The target was a YcxB family protein from Clostridium, possibly a single domain of it.

Target sequence: MNIFYELKKDECIDFIMTKIENNDNYKKSIKKKLFKFWLKYIILTFLVSFTLSIGRGNKVKLLYIISLIFSIYYVKKGKEHFKQQTKQILYRNLQIDKDSNEKISLEIDHSNIIYNIGTMKNIYALGDIKSVFEDSDGILIEVLDNRYILIPSRAFNDSNKKKEFMEIIKLNIDRTCTMNIDEKLIQMAI

Starting antibody Fv, numbered sequentially along each chain: VH: EVQLLESGGGLVQPGGSLRLSCAASGFTIRYFLMSWVRQAPGKGLELVSDIVTKSDKVATYYSDSVKDRFTISRDDSKNTLYLQMNSLRAEDTAVYYCTVTVKNGLAYWGQGTLVTVSS VL: DIQLTQSPSSLSASVGDRVTITCRASQSVSTSSTSNLHWYQQKPGKAPKLLIYRASRLQSGVPSRFSGSGSGTDFTLTISSLQPEDFATYYCQHDYDYPFTFGGGTKVEIK

Co-folded model of the target and the binder:
Amino acid sequence: MNIFYELKKDECIDFIMTKIENNDNYKKSIKKKLFKFWLKYIILTFLVSFTLSIGRGNKVKLLYIISLIFSIYYVKKGKEHFKQQTKQILYRNLQIDKDSNEKISLEIDHSNIIYNIGTMKNIYALGDIKSVFEDSDGILIEVLDNRYILIPSRAFNDSNKKKEFMEIIKLNIDRTCTMNIDEKLIQMAI
Amino acid sequence: EVQLLESGGGLVQPGGSLRLSCAASGFTIRYFLMSWVRQAPGKGLELVSDIVTKSDKVATYYSDSVKDRFTISRDDSKNTLYLQMNSLRAEDTAVYYCTVTVKNGLAYWGQGTLVTVSS
Amino acid sequence: DIQLTQSPSSLSASVGDRVTITCRASQSVSTSSTSNLHWYQQKPGKAPKLLIYRASRLQSGVPSRFSGSGSGTDFTLTISSLQPEDFATYYCQHDYDYPFTFGGGTKVEIK
Repeated sequence: MNIFYELKKDECIDFIMTKIENNDNYKKSIKKKLFKFWLKYIILTFLVSFTLSIGRGNKVKLLYIISLIFSIYYVKKGKEHFKQQTKQILYRNLQIDKDSNEKISLEIDHSNIIYNIGTMKNIYALGDIKSVFEDSDGILIEVLDNRYILIPSRAFNDSNKKKEFMEIIKLNIDRTCTMNIDEKLIQMAI
Repeated sequence: EVQLLESGGGLVQPGGSLRLSCAASGFTIRYFLMSWVRQAPGKGLELVSDIVTKSDKVATYYSDSVKDRFTISRDDSKNTLYLQMNSLRAEDTAVYYCTVTVKNGLAYWGQGTLVTVSS
Repeated sequence: DIQLTQSPSSLSASVGDRVTITCRASQSVSTSSTSNLHWYQQKPGKAPKLLIYRASRLQSGVPSRFSGSGSGTDFTLTISSLQPEDFATYYCQHDYDYPFTFGGGTKVEIK
């Protein structure tokens, strides 16, 4: 079976990020980080406002209101900050092709994935696959430790070809292979 | 669920012919190495023939004991593997198994069909 | 042609015993990355069942009491605690080069 497609810049990392963001343990970790960040900001704001309120009447109320407005704005920005932090951790620890607009040729046979990107040719044994995740958006395969390839659903001509691809994968993976988002990705993100 | 179901075995005279069939379900045989393996009564296992598609080309193998007498083929539309056995000999008497290679091992086997070549 | 020699040809054992079966190839069946040797179990009147692939990897649905080891020319199948359902004939097989051959088998019987 031969599959041809292009990936957008960061599409593989963004696919992984969307699956991590839906994990309950990750959500709890981010809420805890946001709460600690928010609490630190509120304490600092209180200390500054208390220090400036000595001998100052209604002008201090204005400072409290301005500080509260910045607090709300900063909490909204905090979630995006931790998301970008998570993406950078993944980039440092994972072997993912970063270049955009490279044409990908993937062939799967009874024993191998033959993955061509740009001028590079890589051959991965199906029996050595560490994890596979499949959903309506695509298929994420860990072909070597910390090396992931993404096949978006748009790369298949129809749903039957995607099913046949998954059939080949499911029959050939080792019993130690996980069929969900690998727990190590969640642990890296926390 | 992967299933392989052989048929077409029976009693035949020396020099006769038989066609074995293997109906496959739970996977698409076009993407896998399919094999016939035989076992003579009270004896070990012997690879008879292989068929696989690599880079859109069909490749076959035959053991020296059956070369030029047996023909492996498949019908992808019926998901069925065949073994045409001609010029049968007494030493071809065996249970014939249909099997599929997965993870470089013969992971799934049919129940076998008995071929008896006797006068 | 690569010949596979299994030892012993038969053995008698009791439930709970540790059983070791060896397979020796006439020449190496290993590459730098993998060993092309596999182990099968066959009960009377039944088709063979894959136990171990690529020398040491356990097939899905096979109990963890089965294990494989070895590389090059010498390979071992071990059953750590023999169970009543393990009394069968065991075969090794290589797929390094054509012809792919099987060992002569090892029959494991009740003592």

Every structure and outcome below reflects a computer model's view of the interface, and none was measured in a laboratory.

## Mutant 1

Light L58R left predicted affinity about the same. Light Leu58, in CDR-L2, had rested against target loop residue Arg175. The arginine found no lasting partner, and the backbone hydrogen bond from light Val62 to Arg175 also disappeared. These contacts apparently contributed little, and the starting design remained the parent.

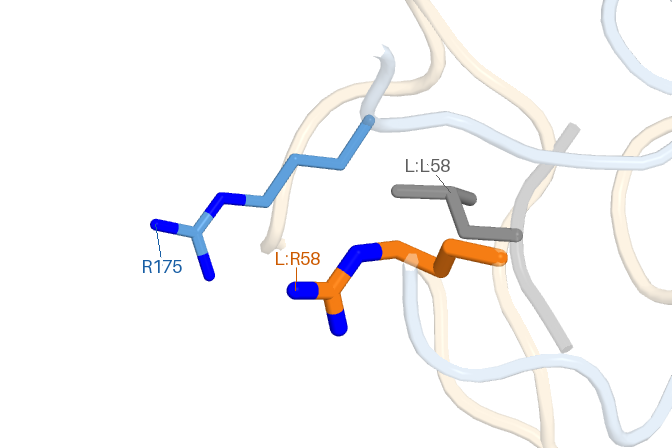
Light L58R near target Arg175, with the old side chain in gray, the new one in orange and target residues in blue. In every panel, a dashed line is a polar contact in that particular model; the text counts only contacts that most of the models share.

## Mutant 2

With heavy V102L + light L58D, the modelled interface deteriorated sharply. Heavy Val102, in CDR-H3, had sat against Leu171 and Asn172 on a target helix, while light Leu58 met target Arg175. The mutant could not be placed reliably, so its contacts were unknown. Leucine branches farther from the backbone than valine and may have fitted poorly, but the aspartate could equally have been responsible. Neither was kept.

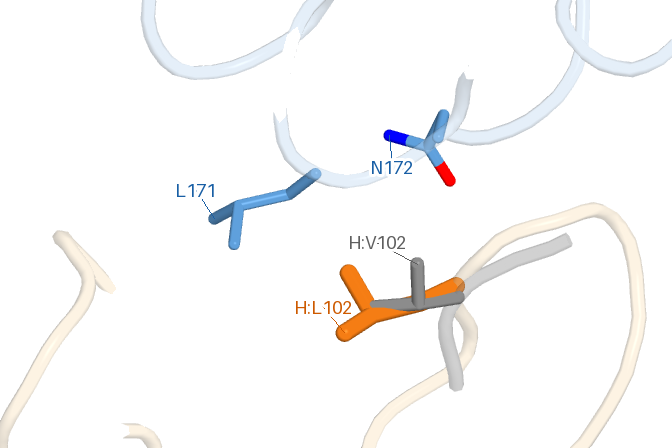
Heavy V102L beside target Leu171 and Asn172.

## Mutant 3

The predicted effect of heavy T28K + light R57N was strongly negative. Heavy Thr28, in CDR-H1, had hydrogen-bonded to target Glu167 through its side chain and backbone. Light Arg57, in CDR-L2, had formed a salt bridge with target Asp128 and a hydrogen bond to the backbone of target Gly127. The new binding arrangement was uncertain. Asparagine lacks arginine's charge and reach, a plausible cost, although the lysine's share could not be separated. The parent was retained.

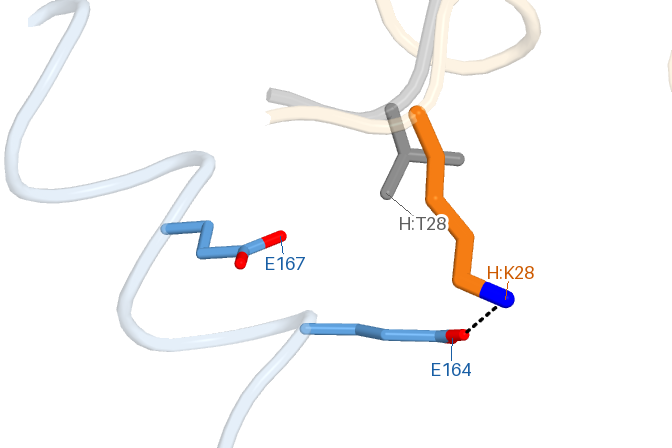
Heavy T28K near target Glu164 and Glu167.

## Mutant 4

Heavy L33R + heavy Y108W greatly decreased predicted affinity. In the parent, heavy Leu33 of CDR-H1 lay against target His110, and heavy Tyr108 of CDR-H3 against target Leu171. No dependable model of the complex emerged. Both replacements were larger and one added a charge, so crowding or an unpartnered arginine may have interfered. The pair was discarded.

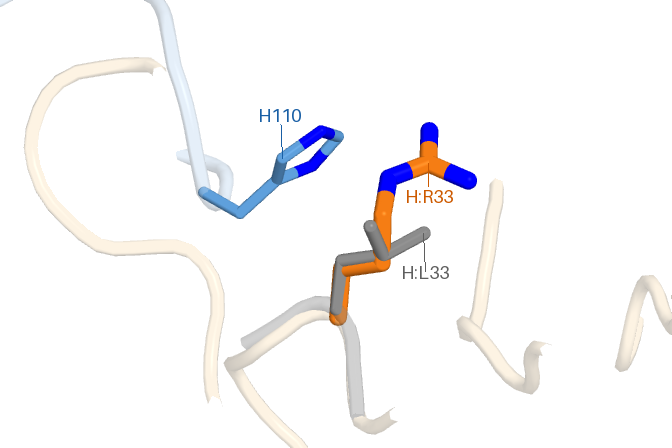
Heavy L33R near target His110, with the mutant laid onto the parent's pose.

## Mutant 5

For heavy L33P + heavy Y108V, the predicted effect was negative. The same contacts with target His110 and Leu171 were at stake, and again the placement was unreliable. Proline restricts the backbone, while valine offers much less surface than tyrosine. With both larger and smaller pairs faring worse, at least one of these positions seemed sensitive to shape. The parent stayed unchanged.

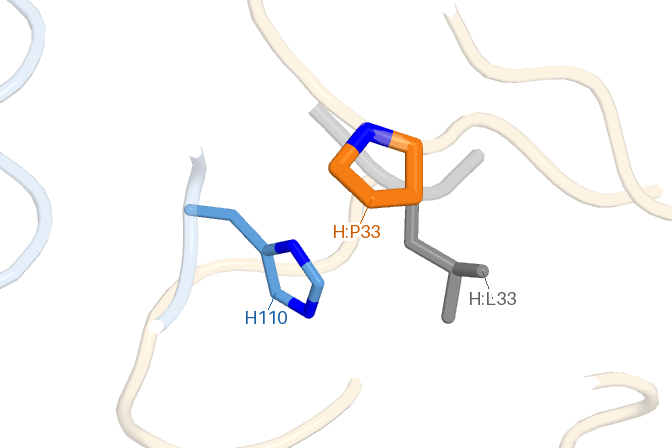
Heavy L33P near target His110.

## Mutant 6

The modelled interface deteriorated greatly with heavy Y31F + heavy F32Y + heavy Y108V. Heavy Tyr31, in CDR-H1, had contacted target Met1, Glu164 and Ile168, hydrogen-bonding to Glu164. Its neighbor Phe32 had covered target Ile168 and Leu171, and heavy Tyr108 had also met Leu171. The mutant's pose was too uncertain to interpret. Adding a hydroxyl at position 32 and shrinking position 108 may have spoiled the fit to this nonpolar patch, but no substitution was isolated, and none was kept.

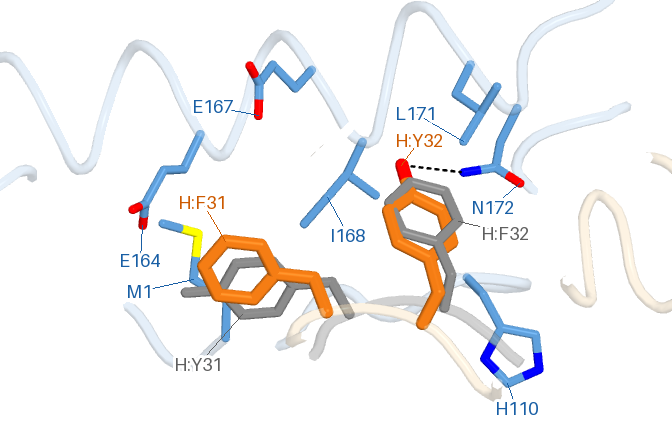
Heavy Y31F + heavy F32Y with nearby target residues, including Met1, Glu164, Ile168 and Leu171.

## Mutant 7

Heavy G105A increased predicted affinity. Neither glycine nor alanine at this CDR-H3 position made lasting contact with the target. Elsewhere, heavy Lys103 stopped resting on target Ile173, and light Leu58 and Val62 lost their contacts with target Arg175, so the contacts did not explain the gain. Alanine allows fewer backbone conformations and may have steadied the loop. This mutant became the parent.

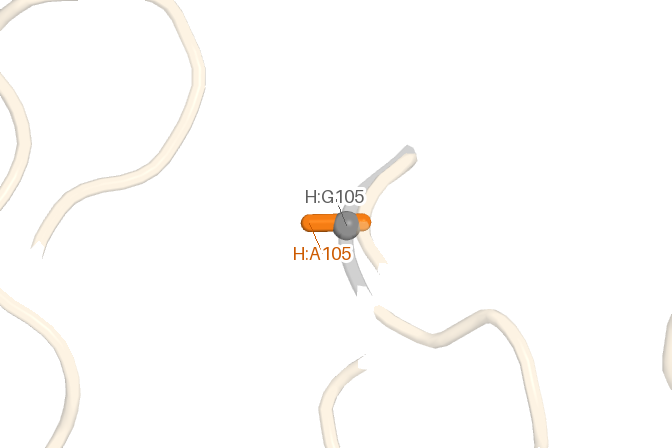
Heavy G105A, with no target residue close enough to be drawn.

## Mutant 8

Heavy S55L + heavy K103I had a large negative predicted effect. The backbone of heavy Ser55, in CDR-H2, had hydrogen-bonded to target Glu107. Heavy Lys103, in CDR-H3, had lain along target Asn172, bonding to it through the backbone and donating a hydrogen bond to the backbone of target Ile173. The mutant had no trustworthy placement. Both substitutions brought hydrocarbon side chains into polar surroundings, which may have been unfavorable. Neither was carried forward.

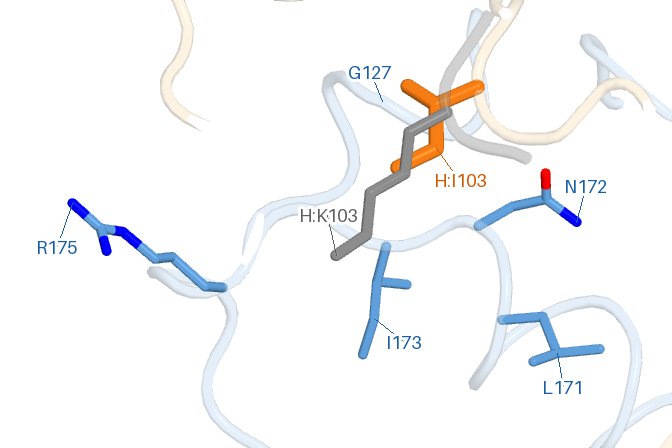
Heavy K103I near target Gly127, Leu171, Asn172, Ile173 and Arg175.

## Mutant 9

Predicted affinity decreased with light Y53K. This framework tyrosine had hydrogen-bonded to target loop residue Asp174, whereas lysine made no persistent target contact despite its complementary charge. A hydrogen bond gained between heavy Ser55 and target Glu107 did not compensate. The rigid ring probably positioned a donor better than the flexible lysine could, and the parent kept its tyrosine.

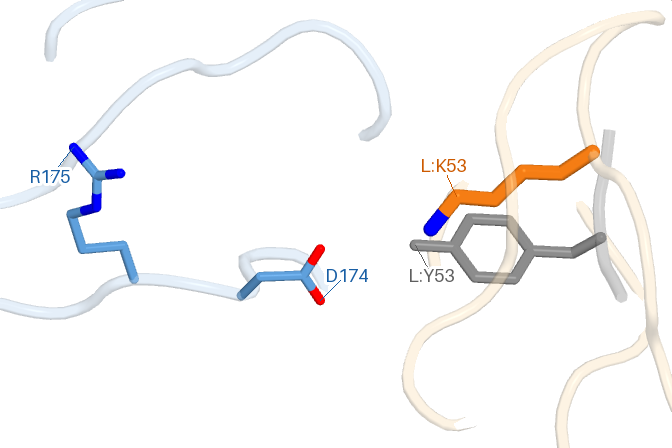
Light Y53K near target Asp174 and Arg175.

## Mutant 10

Heavy T28N + heavy S55D had an essentially neutral predicted effect. Heavy Asn28 only grazed target Glu167, to which threonine had hydrogen-bonded. Heavy Asp55 put a negative charge near target Glu107, replacing serine's backbone hydrogen bond. Both changes looked unfavorable locally, so the unchanged outcome suggested that these peripheral bonds were not essential. The parent was retained.

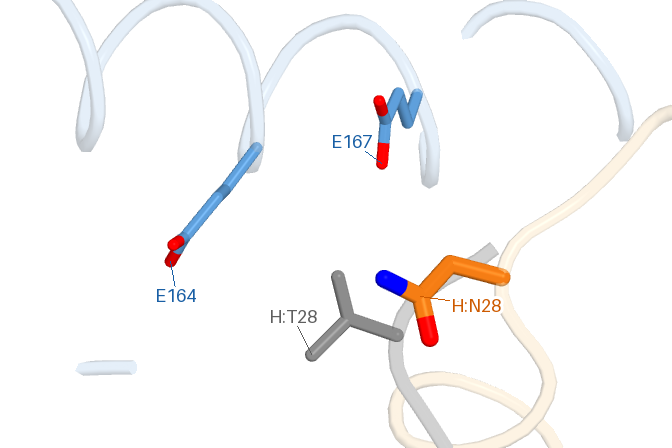
Heavy T28N near target Glu164 and Glu167.

## Mutant 11

Heavy Y31F + heavy K103F caused a steep decrease in predicted affinity. The substitutions removed the hydroxyl that had bonded to target Glu164 and the amine that had reached the backbone of target Ile173. The resulting complex was too uncertain to read. Both mutants with a hydrophobic residue at heavy position 103 had now done badly, hinting that lysine suited the site, though each carried another substitution. This pair was dropped.

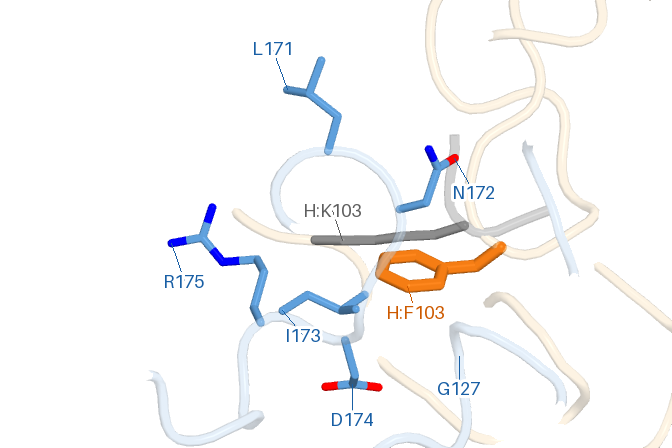
Heavy K103F among nearby target residues, including Asn172, Ile173 and Asp174.

## Mutant 12

With heavy T101E + light D95N, the modelled interface improved. Heavy Thr101, in CDR-H3, had made no lasting target contact, but the longer glutamate reached target His110 and hydrogen-bonded to it. Light position 95, in CDR-L3, had no stable target partner as either aspartate or asparagine. The new bond was a plausible source of the gain, although removing the light chain charge might have helped indirectly. Both substitutions entered the parent.

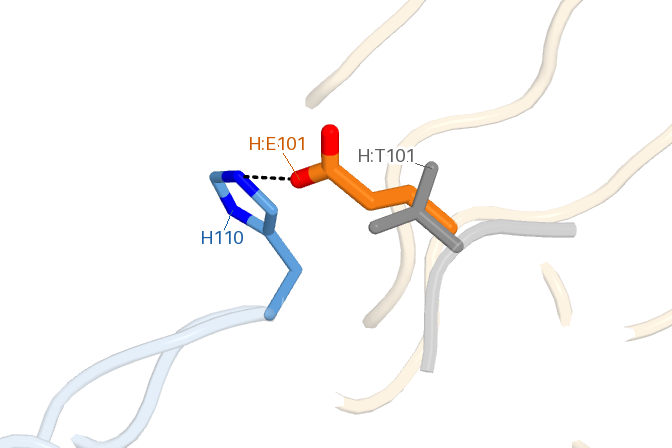
Heavy T101E beside target His110.

## Mutant 13

The predicted effect of heavy G26S + heavy Y31D was severely negative. Heavy Gly26, in CDR-H1, had only brushed target Glu167, while heavy Tyr31 had contacted target Met1, Glu164 and Ile168. No reliable pose was obtained. Aspartate would have traded nonpolar surface for a negative charge near the target's glutamates, a likely mismatch, though serine might also have strained the loop. Neither was kept.

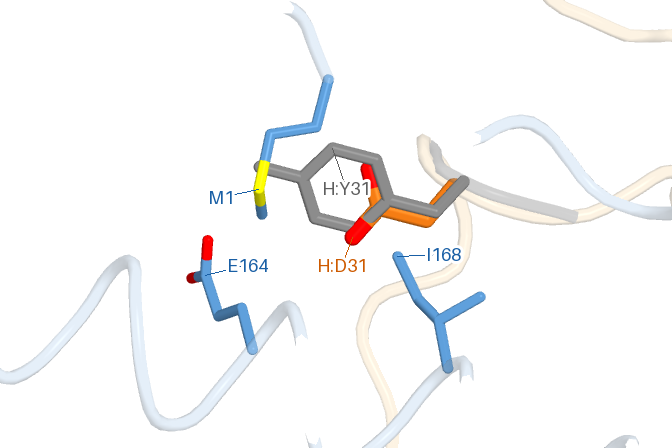
Heavy Y31D near target Met1, Glu164 and Ile168, with the mutant laid onto the parent's pose.

## Mutant 14

Predicted affinity increased with heavy Y31L + heavy V102I + light L58F. Heavy Leu31 gave up tyrosine's contact with target Met1 and its hydrogen bond to Glu164, instead nestling against target Glu164, Glu167 and Ile168. Heavy Ile102 preserved valine's contacts with target Leu171 and Asn172. Light Phe58 leaned on target Arg175, as leucine had again done in this parent. Heavy Glu101 also settled against target His110, while heavy Val2 lost touch with target Leu171.

Closer nonpolar fit may explain the gain, though no single substitution could be credited. Tyrosine's hydroxyl was evidently dispensable here, and isoleucine kept the branching near the backbone that leucine had lacked in mutant 2. All three were carried forward.

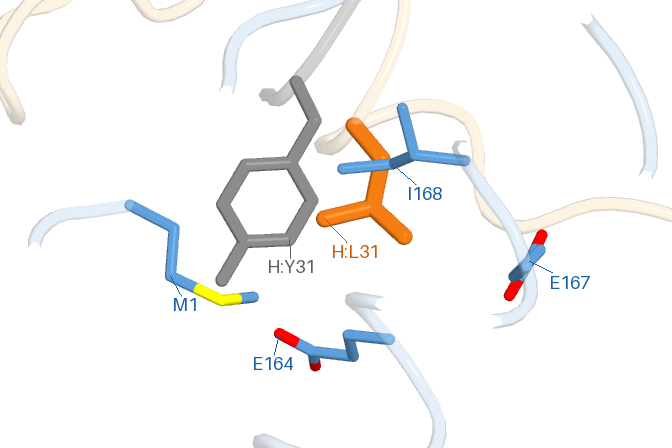
Heavy Y31L near target Met1, Glu164, Glu167 and Ile168.

## Final design

Mutant 14 was the best overall, with a confidently modelled interface and a large increase in predicted affinity over the start. It carried heavy Y31L + T101E + V102I + G105A and light L58F + D95N.

Final sequence: VH: EVQLLESGGGLVQPGGSLRLSCAASGFTIRLFLMSWVRQAPGKGLELVSDIVTKSDKVATYYSDSVKDRFTISRDDSKNTLYLQMNSLRAEDTAVYYCTVEIKNALAYWGQGTLVTVSS VL: DIQLTQSPSSLSASVGDRVTITCRASQSVSTSSTSNLHWYQQKPGKAPKLLIYRASRFQSGVPSRFSGSGSGTDFTLTISSLQPEDFATYYCQHNYDYPFTFGGGTKVEIK

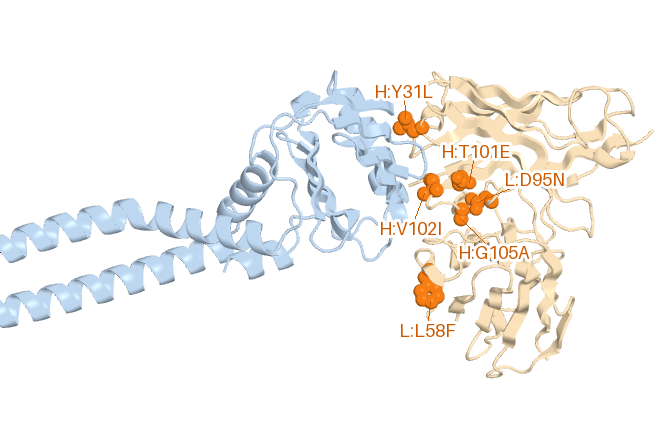
The final complex, with the target in pale blue, the antibody in pale orange and side chains that differ from the start as orange spheres.

## What the predictions favored

The predictions favored nonpolar coverage of the target helix bearing Ile168, Leu171 and Asn172, supplied by heavy Leu31, Phe32 and Ile102. Heavy Lys103 anchored target Asn172. Around target His110, the preferred design combined hydrophobic heavy Leu33 and Val52 with a hydrogen-bonding Glu101. Alanine was favored over glycine at heavy position 105, despite making no steady target contact.

The target's acidic residues were met by donors and positive charges: light Arg54 and Arg57 at Asp128, light Tyr53 at Asp174, and heavy Arg30 at Glu164. Heavy positions 28 and 55 and light position 58 tolerated some change.

The predictions argued most directly against lysine at light position 53. With less certainty, because the substitutions came in combinations, they disfavored an acid at heavy 31, leucine at heavy 102, hydrophobic residues at heavy 103, reshaping heavy 33 and 108, and losing light Arg57.